The target was a PadR N-terminal domain-containing transcription regulator from Actinomycetes, possibly one domain of the full protein: MTLQTMLVLEEMLSDPAKRRYGLELCEKTRQPSGTIYPILARLEREFGWIERRKESAAEHLAEGRRARYYYTLTEKGALRARAALDRAERSRGPAANLRPATS

The starting design was a 91-residue minibinder: MSKIVRETLNKVKNYPIGDYYEPSEDNEKELKELKEMYELIKDSYKILKKYGGKEEEQTIKTMAWQLEDLKEMIEESKEIIRLKKAGLINQ

This is the structural model for those sequences.
């Protein structure tokens, strides 16, 4: 699992019930959209750790725009992401035991 | 990795991708930008399919997913424009 993917999972796990938007995840992990999209697409389509949904018609049509996609962790995804982050931490040794900066 | 593959990946990395592109109230500008992104990803996909190696296999796969998503976003953007011109939603 790449560092880029771990940063996304750590952010989503900081508030697992929160709806996440692609631009938000780019900003919070300080990663460009070209890096974030492949990560989210794999987490959704390959691993099933996140779900992708669209905003309701009432929300986006009132603003005269197309719907945004948003993402949430599945129950499986939350458990598996925690396990994967724990394994990555153990395999790196003491210098890799960095605490997340996010609250 | 060949030079053309490296240059292609750098170009894609630096261009905004549709799923994370913020929807705009300027619908004509949005549609134009989505079409430009679609063409960039389509051209990049072809280059990687022809010249890429094993290291690019996952990238090629995600580009195929991205092209599907961009087609949908383009049609959704066109539909918003159509609805506004027909007076069915507010401008």
């Amino acid at each position: 699992m790449t560092l880029q993917t771990m940063l996304v999972l750590e952010e989503m796990l900081s508030d697992p019930a929160k709806r996440r938007y692609g631009l938000e995840l780019c900003e919070k992990t300080r990663q460009p959209s070209g890096t974030i999209y492949p990560i989210l697409a794999r987490l959704e389509r390959e691993f099933g750790w996140i779900e992708r949904r669209k905003e309701s018609a009432a929300e986006h049509l009132a603003e005269g725009r197309r719907a945004r996609y948003y993402y949430t962790l599945t129950e499986k995804g939350a458990l598996r992401a925690r396990a994967a982050l724990d394994r990555a931490e153990r395999s790196r040794g003491p210098a890799a035991n960095l605490r997340p900066a996010t609250s | 990795m060949s030079k053309i593959v490296r240059e292609t990946l750098n170009k894609v990395k630096n261009y905004p991708i549709g799923d994370y592109y913020e929807p705009s109230e300027d619908n004509e500008k949005e549609l134009k930008e989505l079409k430009e992104m679609y063409e960039l990803i389509k051209d990049s996909y072809k280059i990687l399919k022809k010249y890429g190696g094993k290291e690019e296999e996952q990238t090629i796969k995600t580009m195929a997913w991205q092209l599907e998503d961009l087609k949908e976003m383009i049609e959704e953007s066109k539909e918003i424009i159509r609805l506004k011109k027909a007076g069915l939603i507010n401008q």

The site combined an exposed helical patch on the target, around Y37 and P38, with many basic side chains: R42 and R45 on a helix, R52 and K54 on a strand, and R65, R66 and R68 on a loop. The binder met it with its third helix, part of its second, and a loop spanning positions 17 to 25. All structures and outcomes here are predictions, with no experimental measurement behind them. Every swap was made in the binder, starting from the baseline, the best design up to that point.

## Design 1: D19E, Q58E, Q66E

The affinity of the D19E, Q58E, Q66E design was estimated to be higher than that of the start. The pose shifted. In the binder's loop, E19 only grazed target S33, while Y21 and E22 gained contacts. On the third helix, position 58 left target R42 and lay near the like-charged E46, and position 66 lost its hold on target Y37. Added negative charge may have suited the basic site, but no swap could be credited alone. This became the baseline.

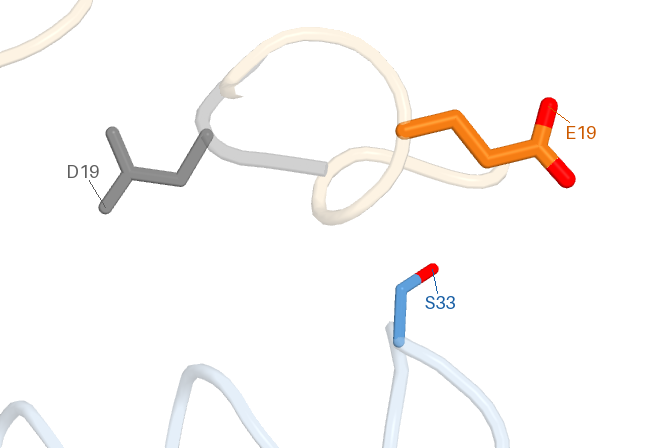
D19E near target S33, with the old binder laid onto the new pose; old side chains are gray, new ones orange and target residues blue. Throughout, dashed lines are the polar contacts of just the one model drawn; only those that persist from model to model count as bonds in the text.

## Design 2: E25K

With E25K, the modelled interface was likely better than the baseline's. The loop glutamate had made no lasting contact, whereas the lysine lay against target E63. Replacing a like charge with an opposite one plausibly helped, although no salt bridge appeared. The swap was carried forward.

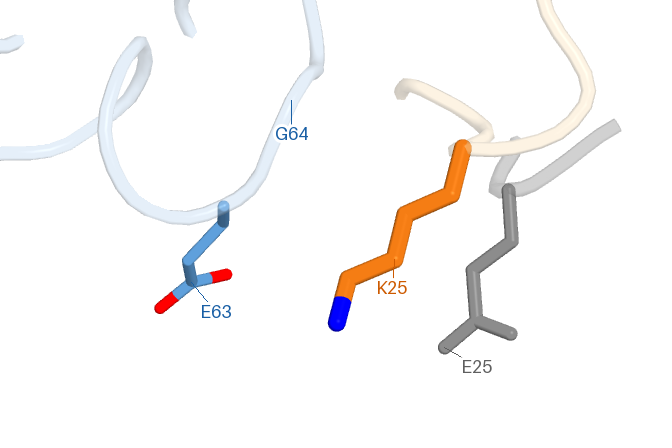
E25K with target E63 and G64.

## Design 3: P23W, E30K, D69E

With P23W, E30K and D69E, the predicted interaction was greatly weakened, and no reliable pose emerged. Binder P23 had nestled against target R65, R66 and R68, while E30 had paired with target R66, and D69 with R45 and R52. Added bulk, a reversed charge or a longer acid could each have disturbed these arginine contacts.

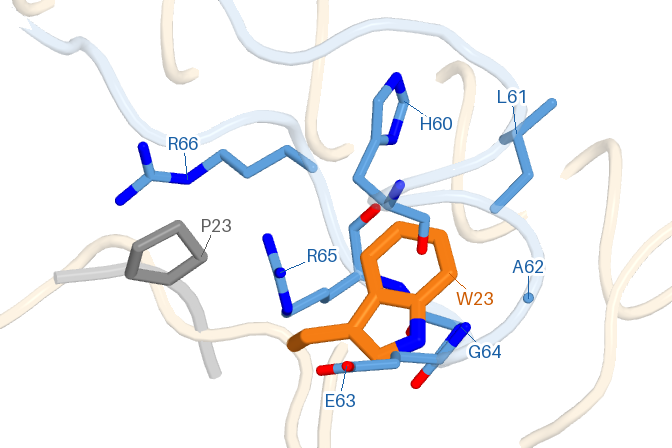
P23W laid onto the earlier pose, beside target H60 through R66.

## Design 4: Y20F

After Y20F, binding was expected to decrease relative to the baseline. This loop residue hydrogen-bonded to target R66 through its backbone, and the bond survived removal of the hydroxyl. The contacts did not explain the decline.

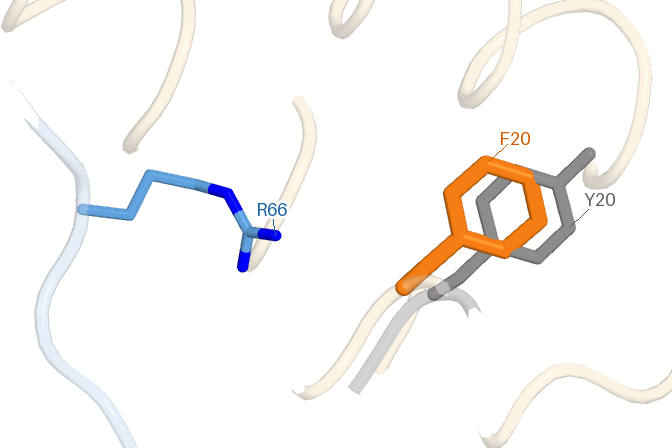
Y20F with target R66.

## Design 5: E30P, E68L, L83T

Together, E30P, E68L and L83T sharply worsened predicted binding and left the pose uncertain. The swaps removed the acids that had paired with target R66 and R45, and proline may also have strained the binder's second helix. Binder L83 had only brushed target L61.

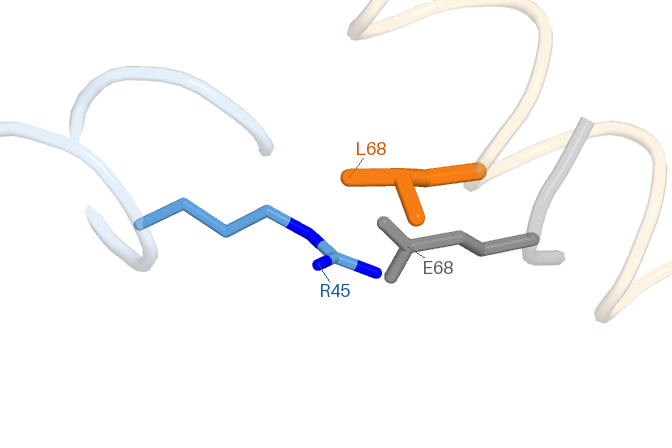
E68L laid onto the earlier pose, with target R45.

## Design 6: E30D, W65L, M73S

The E30D, W65L, M73S design was computed to be a far worse binder than the baseline. Binder D30 kept the salt bridge to target R66. On the third helix, however, W65 had covered target A41, R42 and R45, while leucine reached only R45, and serine gave up the methionine's packing against target R66. Lost nonpolar surface was a plausible cause, along with lost salt bridges to target R45 and E46.

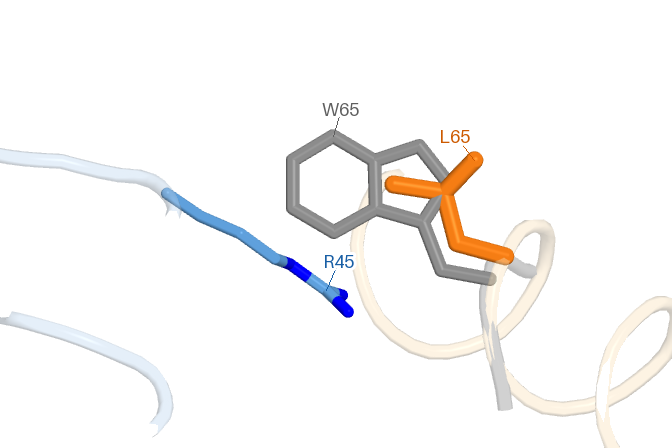
W65L with target R45, the old binder laid onto the new pose.

## Design 7: E19S, E30A, I80V

With E19S, E30A and I80V, estimated affinity fell far below the baseline's, and the binder could not be placed with confidence. Its E19 had been peripheral, but alanine could not replace E30's salt bridge to target R66, and valine offered less surface where I80 had rested on target R65 and R66.

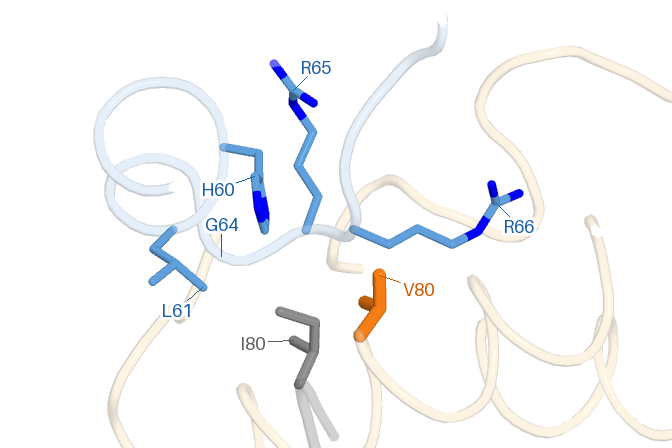
I80V laid onto the earlier pose, with target H60, L61 and G64 through R66.

## Design 8: T62I, W65K, D69S

The modelled interface for T62I, W65K and D69S was likely much worse than the baseline's. Binder positions 62 and 65 lost contact with the target helix, and S69 forfeited the salt bridges to target R45 and R52. Removing an acid and adding a lysine beside these arginines probably made the charges a poor match.

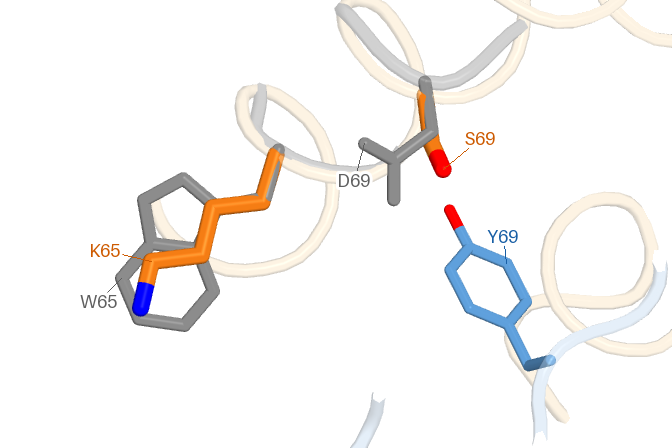
W65K and D69S with target Y69, the old binder laid onto the new pose.

## Design 9: N27R, S77A, I89K

N27R, S77A and I89K greatly weakened the predicted interaction, leaving no dependable pose. Binder N27 and S77 had lightly touched the target's arginine-rich loop, and I89 had leaned on target L61. Repulsion from the new positive charges, or loss of that hydrophobic contact, may have been responsible.

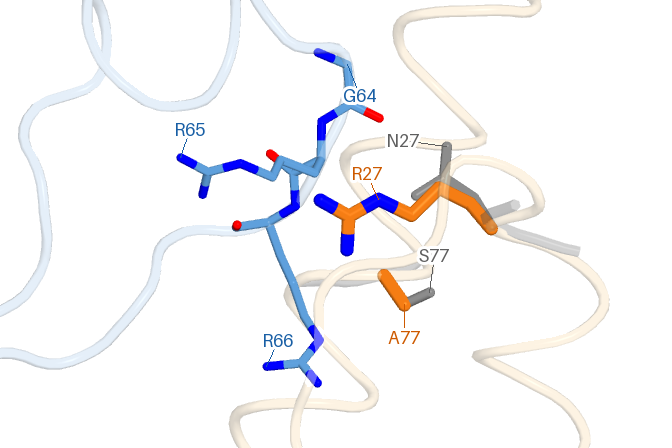
N27R and S77A laid onto the earlier pose, with target G64, R65 and R66.

## Design 10: L34K, E72R, I89V

With L34K, E72R and I89V, binding was expected to drop steeply, and the pose was unresolved. Binder E72 had formed a salt bridge with target K54 and a hydrogen bond with target Y69. Arginine there, and lysine at position 34 near target R66, would have set positive against positive. Valine also shortened the side chain that had met target L61.

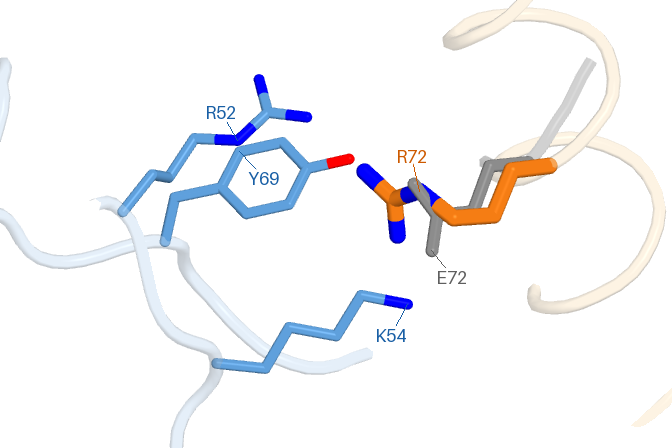
E72R laid onto the earlier pose, with target R52, K54 and Y69.

## Design 11: Y21M, E58K, D69N

The combination of Y21M, E58K and D69N made predicted binding much worse. Binder M21 lost the aromatic packing against target Y37 and Y69, and K58 found no steady partner. Binder N69 hydrogen-bonded to target Y37 and R45, but a neutral amide could not retain the aspartate's two salt bridges, a possible source of the loss.

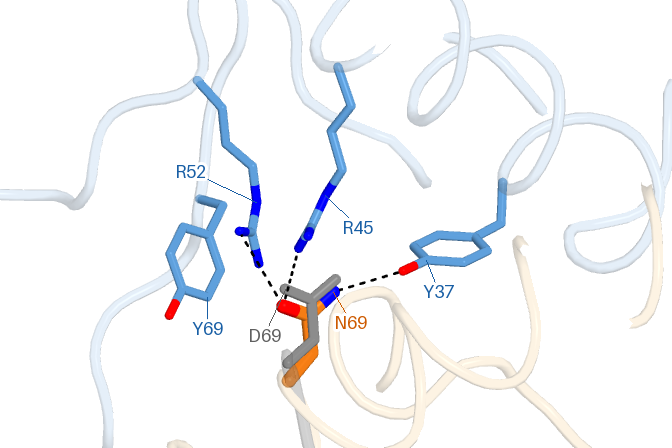
D69N with target Y37, R45, R52 and Y69.

## Design 12: T62I

The T62I design was computed to bind about as well as the baseline. On the third helix, threonine had touched target P38, and isoleucine touched target Y37 instead. One modest contact apparently replaced another, and the swap was not adopted.

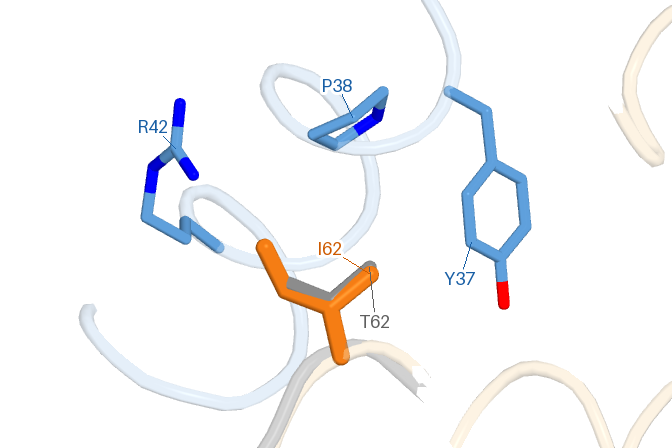
T62I with target Y37, P38 and R42.

## Design 13: L34F, E72D, L83V

For L34F, E72D and L83V, affinity was estimated to be lower than the baseline's. Binder F34 gained packing on target R66, while V83 lost a faint contact with target L61. Binder D72 kept its polar bonds to target K54 and Y69, but neither it nor binder E76 still packed against K54. The shorter acid may have fitted less snugly.

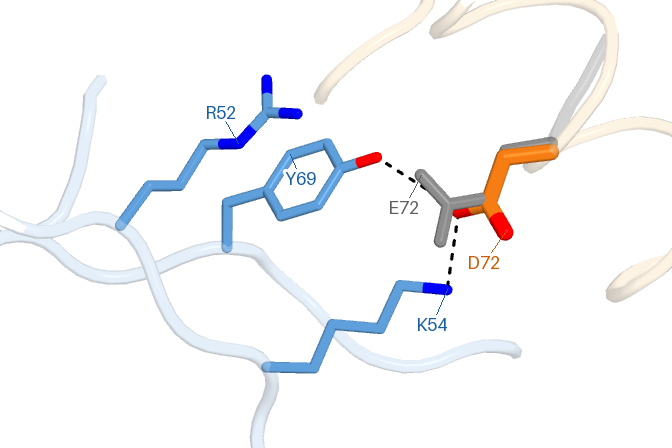
E72D with target R52, K54 and Y69.

## Design 14: E19R, K25R, E30T

E19R, K25R and E30T gave a modelled interface that was likely far poorer than the baseline's. The pose moved, and none of the new residues held a contact. The salt bridge to target R66 and the contact with target E63 both vanished, and the more positive binder probably suited the site less well.

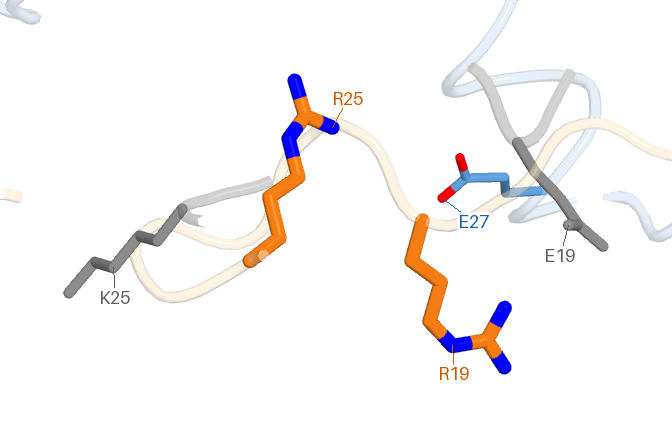
E19R and K25R with target E27, the old binder laid onto the new pose.

## Design 15: I80N

With I80N, the predicted interaction was greatly weakened. Isoleucine, late in the third helix, had packed against both target R65 and R66. Asparagine kept only R66, the pose shifted, and several contacts of the binder's loop disappeared. Arginine has a hydrocarbon stem as well as a charged tip, and these stems appeared to need a nonpolar partner.

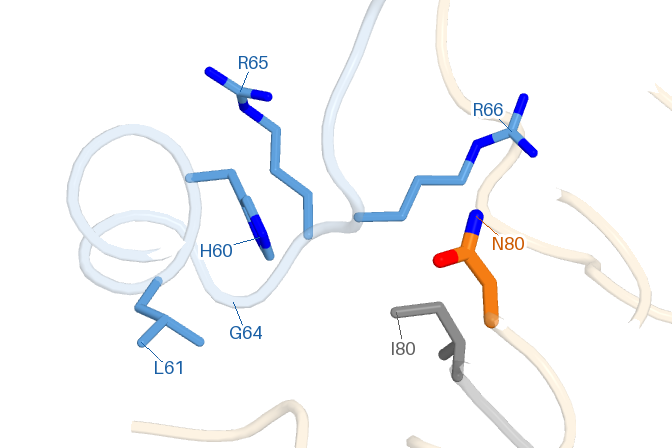
I80N with target H60, L61 and G64 through R66.

## Design 16: G18R, E19D, P23V

After G18R, E19D and P23V, binding was expected to fall well below the baseline's. Yet binder positions 18 and 19 still skimmed target S33, and V23 met the same three target arginines as the proline. The contacts offered no explanation, though replacing glycine and proline could have changed the loop's preferred shape.

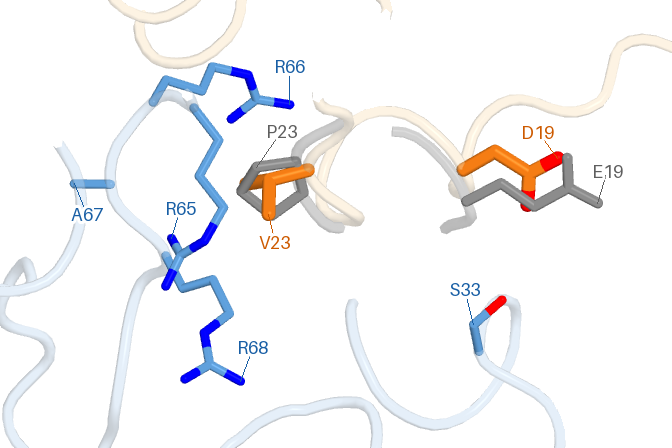
P23V and E19D with target S33 and R65 through R68.

## Design 17: Y20F, T62I, E76S

Together, Y20F, T62I and E76S improved predicted binding. Binder F20 kept its backbone bond to target R66, I62 covered both target Y37 and P38, and S76 exchanged a salt bridge with target K54 for a hydrogen bond. Binder Y21 left target Y69 and settled among target G22, L23, C26, S33 and I36.

Alone, Y20F had been unfavorable and T62I neutral, so the gain presumably came from E76S or from the combination. All three entered the baseline.

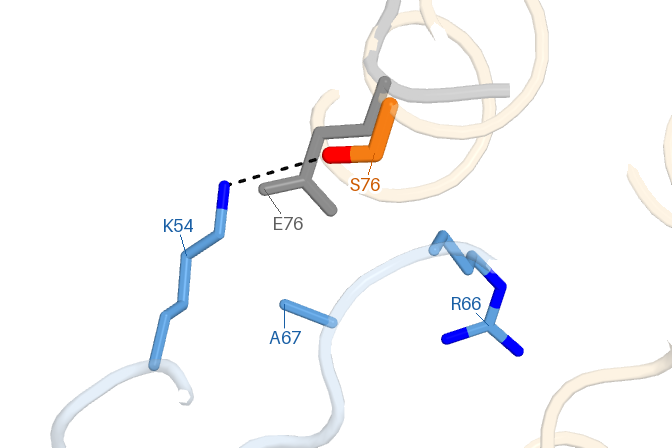
E76S with target K54, R66 and A67.

## Design 18: E30N

The E30N design was computed to be a far worse binder than the baseline and had no trustworthy pose. The glutamate on the second helix had both packed against target R66 and formed a salt bridge with it. This single swap suggested that a shorter, neutral side chain could not do that job.

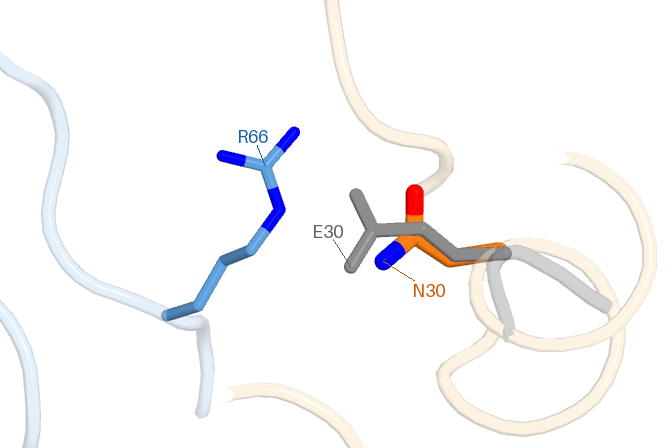
E30N laid onto the earlier pose, with target R66.

## Design 19: Y21H

With Y21H, estimated affinity was lower than the baseline's. Tyrosine had packed among five target residues and hydrogen-bonded to the backbone of target Y37. Histidine merely grazed target R66, and binder E22 lost its salt bridge to target R68. The smaller, more polar ring seemed unable to fill the same space.

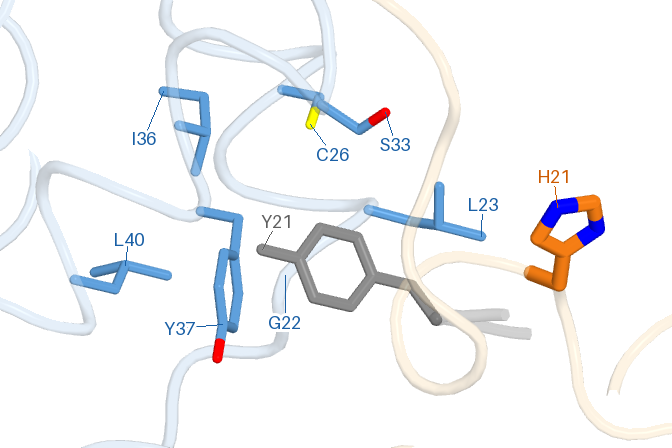
Y21H with target G22, L23, C26, S33, I36, Y37 and L40.

## What the predictions favored

Design 17 was the best overall, with a confidently modelled interface and far better predicted binding than the start. It carried D19E, Y20F, E25K, Q58E, T62I, Q66E and E76S: MSKIVRETLNKVKNYPIGEFYEPSKDNEKELKELKEMYELIKDSYKILKKYGGKEEEETIKIMAWELEDLKEMIESSKEIIRLKKAGLINQ

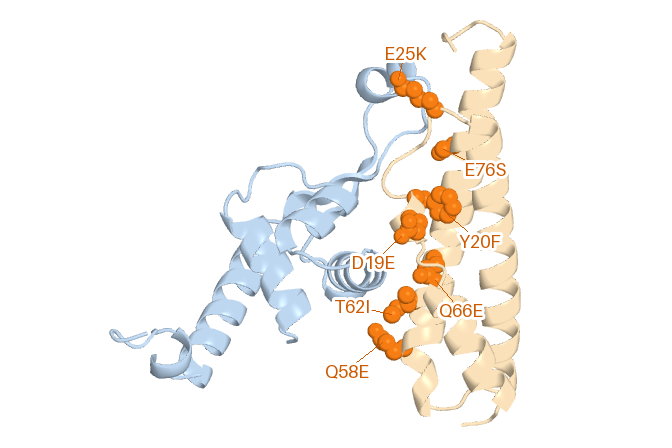
The final complex, with the target pale blue, the binder pale orange and side chains that differ from the start as orange spheres.

The predictions favored acids facing the target's basic residues: binder E30 at R66, E68 at R45, D69 at R45 and R52, and E72 at K54. Only E30 was tested alone. Lysine was favored at binder position 25, beside the target's acidic E63.

They also favored close packing, most directly through binder I80 on target R65 and R66, and binder Y21 among the helical residues around target L23 and I36. Evidence from combined swaps supported keeping W65 across the target helix and P23 and M73 against the target loop. Binder F20, I62 and S76 helped as a set.

The changes to avoid, on these predictions, were removing the paired acids at binder positions 30, 68, 69 and 72, placing positive charge near the target's arginines, and making the main packing residues smaller or more polar.